Binder replacements against molybdopterin synthase catalytic subunit

A tryptophan on a β-strand marks this site on the molybdopterin synthase catalytic subunit from Luteolibacter. Around it lie helices and loops rich in charged residues. All structures here were computed, and every outcome came from evaluating a modelled interface, not from measurement.

Target: MHIEIHFTFESIQRPAANFPNREIGTELEFQGIVRELENGRALQGLQYEAYEPMARQVLAKHFAELAQIHPCESVIFIHRLGWVPVGEASLYIRVLSAHRGEALSFLAESVNRLKLDVPIWKQVKEP

Starting 80-residue minibinder: QNIKVIPIAKKLKIRKGKKYKEVDLTLVFLLVDKKTGEREIFTFKRQFDVPLSSTDKEIKKRSERVKESNAENLAEFANQ

The two are predicted to dock like this:
């Protein structure tokens, strides 16, 4: 499986649609977008922080494990750090696979593991 | 191998929002180099959301699983 893990302080740029082979039948893209009204709280943005070297290692381990369970060809993971305004993406994940079932499962489990034990977190700025 | 990871604090804050409960978890670990005796404190923040119907007991159980998983990952990272 091809694994790319990126952290950026800039707006997320979606990767080019360059597929590794002709066996790809699914391109699944996911974006986590900062919302103006989150769970009853009005926001202007969120501050994202990470322990980047550890976050990279934990993510790589998770993707390698998930690839054994849900075989996919490629994952690209991009997380924006720093101030992320409302309406902008803090998270981008692209999964490429032969069939949609693997990609859907891989993505769902990736998000679950991200929230469990990957050291990336957000802070809400309060007035 | 040489780095021991010891959980020394867990602070749990729950905010009941409009659609779900927000759990804000602060984890503090002590890292001890067994060879040199050097020590370092490492603080993690974790956030997760749970249904409004979730009990405090269920949230505490999940927070223990989160603590354990982060401790294991930190130990693996520190000892690579």
């Amino acid at each position: 499986m091809h694994i790319e893990i990126h952290f950026t302080f800039e707006s997320i740029q979606r990767p080019a649609a360059n597929f590794p082979n002709r066996e790809i039948g699914t391109e699944l893209e996911f974006q986590g977008i900062v919302r103006e009204l989150e769970n009853g709280r009005a926001l202007q943005g969120l501050q994202y922080e990470a322990y980047e070297p550890m976050a990279r290692q934990v993510l790589a381990k998770h993707f390698a494990e998930l690839a054994q369970i849900h075989p996919c060809e490629s994952v690209i993971f991009i997380h924006r750090l720093g101030w992320v305004p409302v309406g902008e993406a803090s998270l981008y994940i692209r999964v490429l696979s032969a069939h949609r079932g693997e990609a859907l499962s891989f993505l769902a489990e990736s998000v679950n593991r991200l929230k469990l034990d990957v050291p990336i977190w957000k802070q809400v700025k309060e007035p | 191998q040489n780095i021991k990871v010891i959980p020394i604090a867990k602070k749990l804050k729950i905010r009941k929002g409009k659609k779900y409960k927000e759990v804000d978890l602060t984890l503090v670990f002590l890292l001890v180099d067994k060879k040199t005796g050097e020590r370092e404190i490492f603080t993690f923040k974790r956030q997760f959301d749970v249904p409004l119907s979730s009990t405090d007991k269920e949230i505490k159980k999940r927070s223990e699983r989160v603590k354990e998983s982060n401790a294991e990952n930190l130990a693996e990272f520190a000892n690579q």

The binder's third strand ran past the target's Trp121, its helix lay against the target's Met54 and Asp117, and a loop reached the target's Asn39. Each round made replacements in the incumbent, the best binder so far, and was compared with it.

Round 1. K18L left predicted binding about the same and was not kept. Lys18, in the binder's loop, had hydrogen-bonded to the target's Asn39 through its backbone. Leucine preserved this and added contact with the target's Gly40. Backbone bonding needs no particular side chain, which probably explains the tolerance.

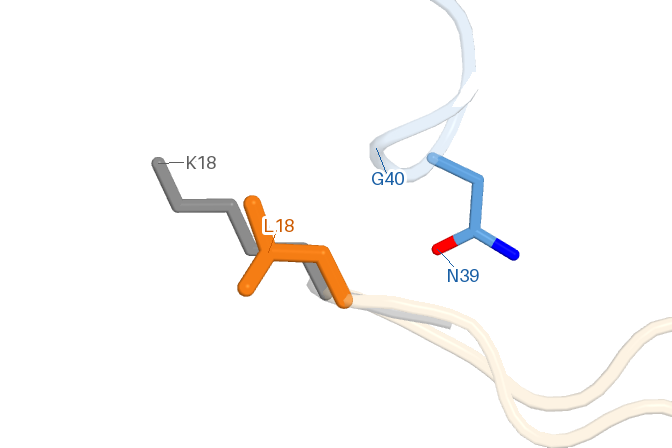
K18L beside Asn39 and Gly40, with the old side chain gray, the new one orange and target residues blue. Here and below, any dashes link polar atoms that lie close in one sampled model; the description keeps to bonds found in a majority of the models.

Round 2. R15W/F77V was predicted to weaken binding greatly and was dropped. On the binder's first strand, tryptophan lost Arg15's hydrogen bond to the target's Asn39 backbone. In the helix, Phe77 had covered the target's Tyr51, Pro53, Met54 and Gln57, whereas valine reached only Met54 and Gln57. Reduced nonpolar burial was a plausible cause, though the replacements were not separated.

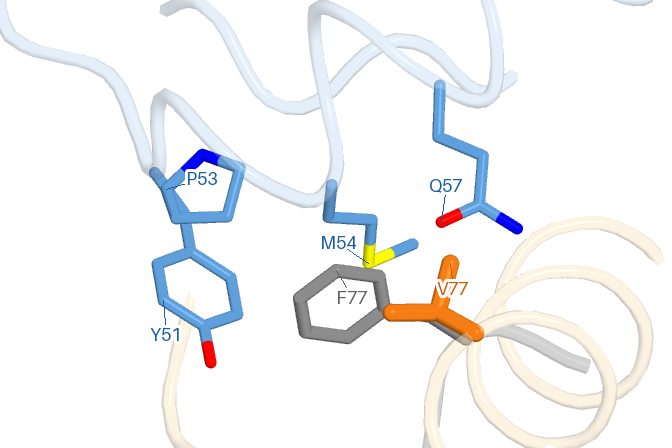
F77V with the target's Tyr51, Pro53, Met54 and Gln57.

Round 3. R15A made no appreciable difference to predicted binding, so the incumbent stayed. Alanine gave up the bond to the target's Asn39 and the contact with its Arg41, but also removed a positive charge beside that arginine. These effects may have cancelled. The binder's Arg15 looked dispensable, turning suspicion for round 2 toward F77V.

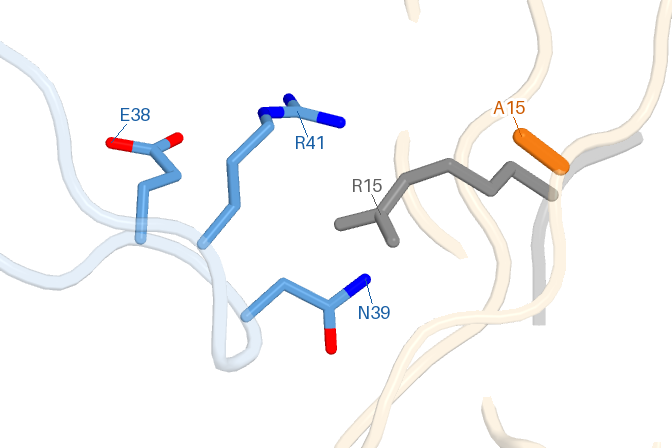
R15A near the target's Glu38, Asn39 and Arg41.

Round 4. Y20S/F77S brought a large predicted loss and was discarded. The binder's loop residue Tyr20 had hydrogen-bonded to the target's Arg35 and rested against its Asn39. With both aromatic rings cut back to serine, the binder could not be placed reliably, so there were no new contacts to interpret.

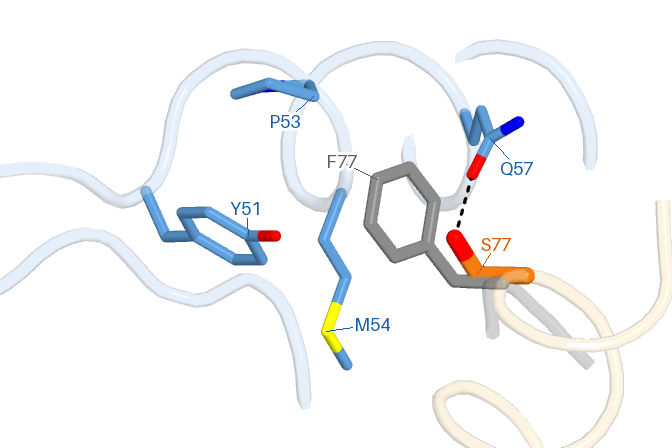
F77S with the target's Tyr51, Pro53, Met54 and Gln57.

Round 5. With K45I/R46V, predicted binding was weaker, and the pair was dropped. On the binder's third strand, isoleucine met the target's Trp121 as lysine had. Arg46, however, had hydrogen-bonded to the target backbone at Leu114, Lys115, Val118 and Ile120, while valine only grazed Lys115 and Leu116. Arginine's long side chain ends in donors well suited to backbone carbonyls, making its removal the likelier cause.

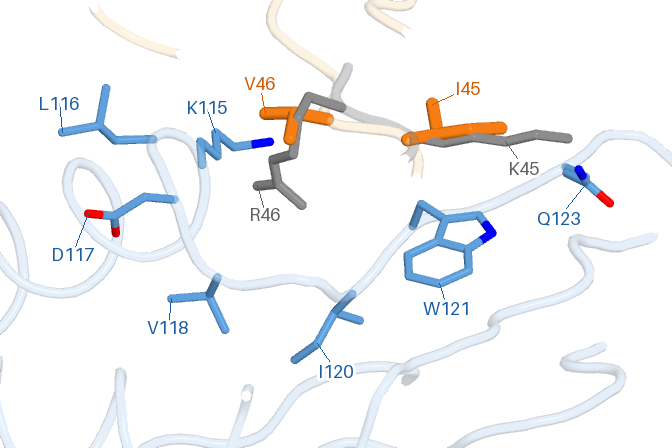
K45I/R46V with the target's Lys115, Leu116, Val118, Ile120 and Trp121.

Round 6. E40K/F42Q was predicted to strengthen binding and became the incumbent. Both positions lay on the binder's third strand. Residue 40 had no lasting target contact before or after, and glutamine met the target's Tyr51 as phenylalanine had. Elsewhere, the binder's Phe44 gained contact with the target's Trp121, its Asp49 formed a salt bridge with the target's Arg35, and its Lys18 switched backbone bonding from the target's Asn39 to Glu38. The benefit may have been indirect, and neither replacement could be credited alone.

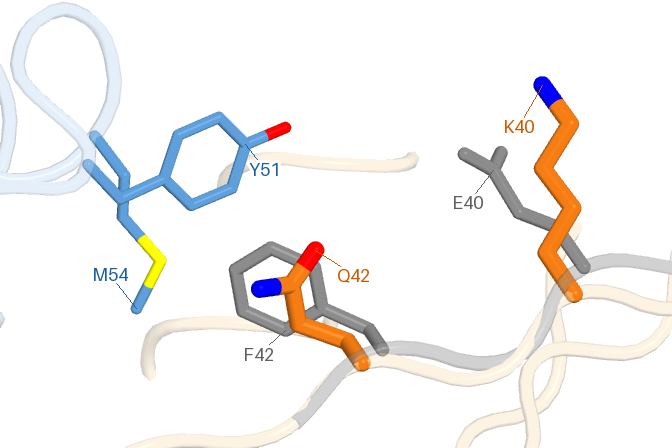
E40K/F42Q with the target's Tyr51 and Met54.

Round 7. Q47R weakened predicted binding and was set aside. Gln47, on the binder's third strand, had lain against the target's Lys122 and hydrogen-bonded to its backbone. Arginine lost both interactions and put a positive charge near the lysine, so repulsion probably compounded the missing bond.

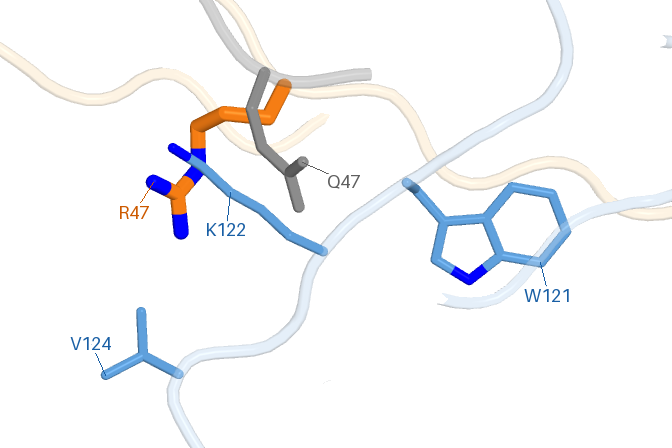
Q47R beside the target's Trp121, Lys122 and Val124.

Round 8. Predicted binding was far weaker with K45R/F77H, which was not kept. Arginine still lay on the target's Trp121. Histidine retained the contacts of the binder's Phe77 and added a hydrogen bond to the target's Gln57, so these local contacts did not explain the loss. Burying a more polar ring may have been costly, and the binder's Tyr20 and Asp49 also let go of the target's Arg35.

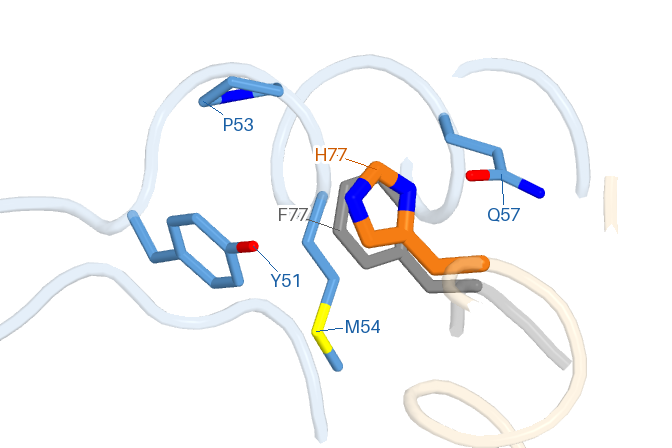
F77H with the target's Tyr51, Pro53, Met54 and Gln57.

Round 9. Q42M/F77Q gave a large predicted loss, leaving the incumbent in place. Methionine kept the binder strand's contact with the target's Tyr51. Glutamine at 77 no longer reached that tyrosine, though it still met the target's Pro53, Met54 and Gln57. A flexible amide was probably a poor cover for this largely nonpolar patch.

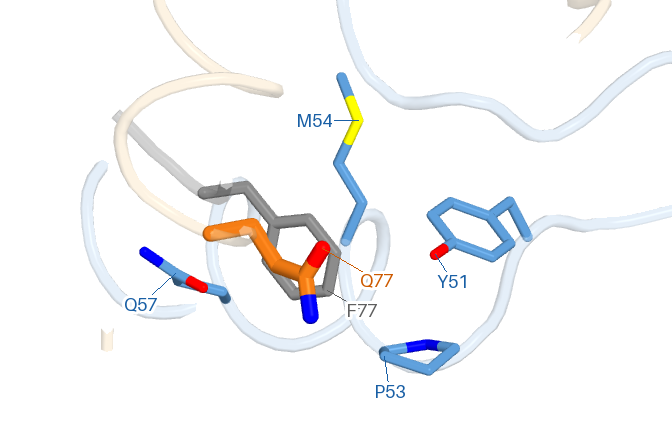
F77Q with the target's Tyr51, Pro53, Met54 and Gln57.

Round 10. L74F/Q80Y was predicted to weaken binding and was dropped. In the binder's helix, phenylalanine touched the target's Met54 just as leucine had. At the binder's C-terminus, tyrosine exchanged a hydrogen bond to the target's Gln57 for simple contact. The binder's Phe44 also lost the target's Pro119 and Trp121, hinting that added bulk disturbed neighbouring packing.

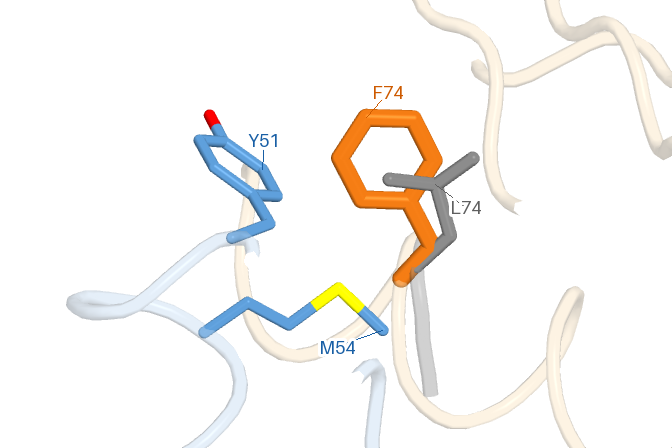
L74F near the target's Tyr51 and Met54.

Round 11. K45P produced a predicted gain and became the incumbent. Proline lay against the target's Trp121 as lysine had, so the contacts offered no explanation. Proline rings often stack well on tryptophan, and a stiffer backbone may have steadied the binder's strand.

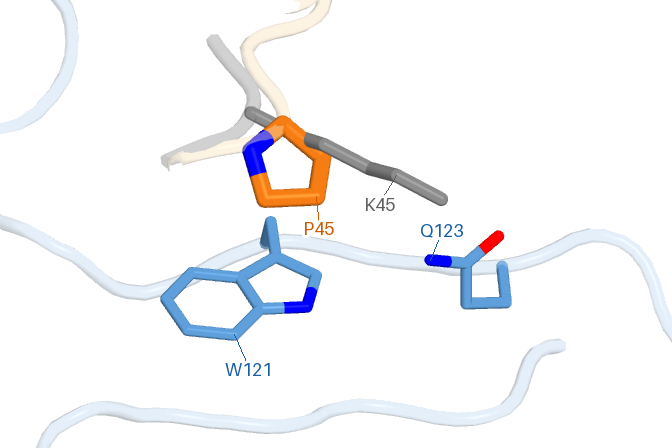
K45P beside the target's Trp121 and Gln123.

Round 12. Q42M left predicted binding essentially unchanged and was not adopted. Methionine and glutamine, similar in length, both rested on the target's Tyr51. Although the binder now carried Pro45, this tolerance pointed to F77Q as the main liability in round 9.

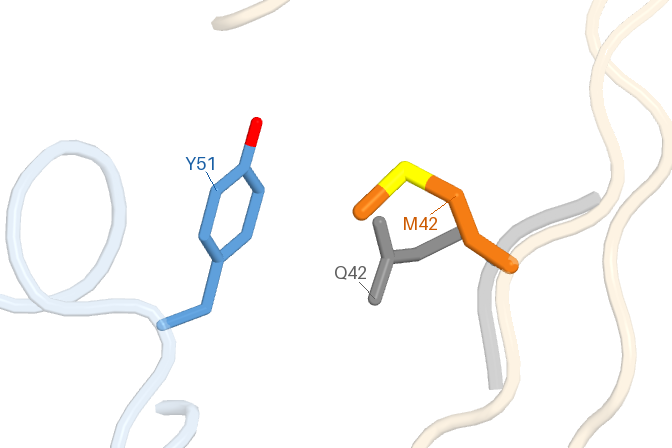
Q42M against the target's Tyr51.

Round 13. For Q47E/S69N, predicted binding was weaker, and the incumbent stood. Glutamate formed a salt bridge with the target's Lys122 but lost the bond to its backbone. In the binder's helix, asparagine still touched the target's Asp117, but lacked Ser69's hydrogen bond to it and contact with the target's Leu116. The new charge pair apparently did not make up for these losses.

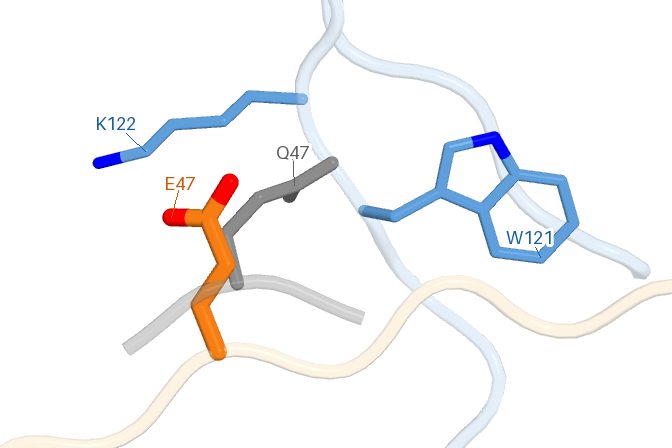
Q47E beside the target's Trp121 and Lys122.

Round 14. P45S/D49Q was predicted to weaken binding sharply and was discarded. Serine still touched the target's Trp121, without proline's ring or rigidity. Farther along the binder's strand, neutral glutamine lost Asp49's salt bridge to the target's Arg35 and only brushed its Glu38. The binder's loop also lost hydrogen bonds to both those residues. Either replacement could have contributed.

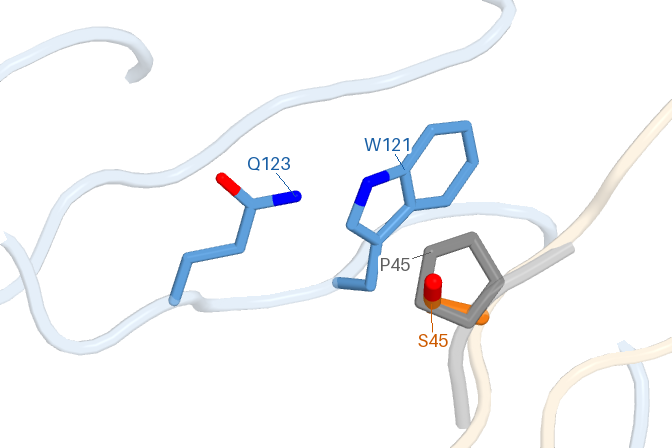
P45S beside the target's Trp121 and Gln123.

Round 15. F44L had little effect on predicted binding and was not kept. Phe44, on the binder's third strand, had spanned the target's Tyr51, Met54, Pro119 and Trp121, while leucine kept only Met54. The contacts did not explain this tolerance, though a nonpolar group against the methionine may have sufficed.

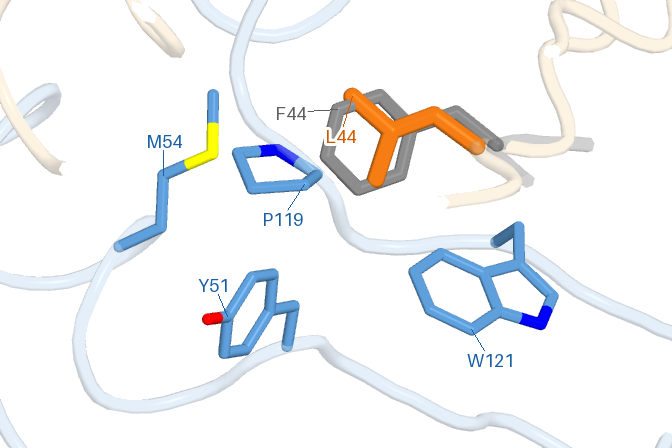
F44L with the target's Tyr51, Met54, Pro119 and Trp121.

Round 16. F77N caused a large predicted loss and was dropped. Asparagine hydrogen-bonded to the target's Gln57 and still touched its Met54, but left its Tyr51 and Pro53. As a lone replacement, it tied the loss to binder position 77, suggesting that a polar bond could not substitute for broad nonpolar cover.

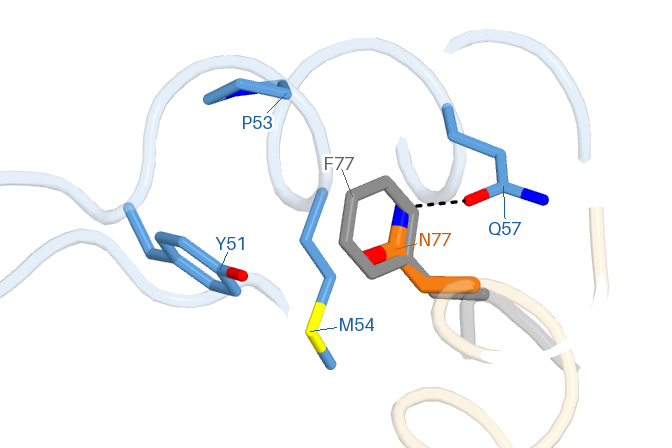
F77N with the target's Tyr51, Pro53, Met54 and Gln57.

The best design was the round 11 incumbent, carrying E40K/F42Q/K45P. Its interface was modelled with confidence, and its predicted binding was far stronger than the starting binder's.

Final sequence: QNIKVIPIAKKLKIRKGKKYKEVDLTLVFLLVDKKTGERKIQTFPRQFDVPLSSTDKEIKKRSERVKESNAENLAEFANQ

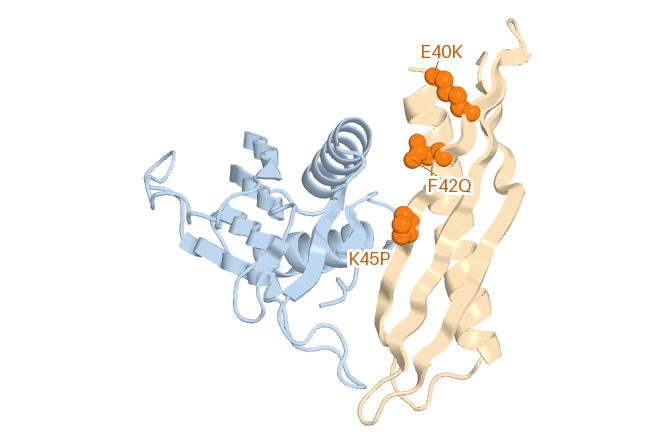
The final complex, with the target pale blue, the binder pale orange and side chains differing from the start as orange spheres.

For this target, the predictions most clearly favored phenylalanine at binder position 77, over the target's Tyr51, Pro53, Met54 and Gln57. Every design with a smaller or more polar residue there fared far worse. On the binder's third strand, they favored proline at 45 against the target's Trp121, and neutral glutamine at 47 bonding to the target's Lys122 backbone, where a positive charge was best avoided.

On evidence from paired replacements only, they also favored the binder's Lys40 with Gln42, its Arg46 bonding to the target backbone, its Asp49 and Tyr20 engaging the target's Arg35, and its small Ser69 beside the target's Asp117. Aromatic bulk at binder positions 74 and 80 together was disfavored. Binder positions 15, 18, 42 and 44 tolerated alanine, leucine, methionine and leucine, respectively. Overall, the models favored preserving nonpolar cover and bonds to the target's backbone over trading them for new polar side-chain contacts.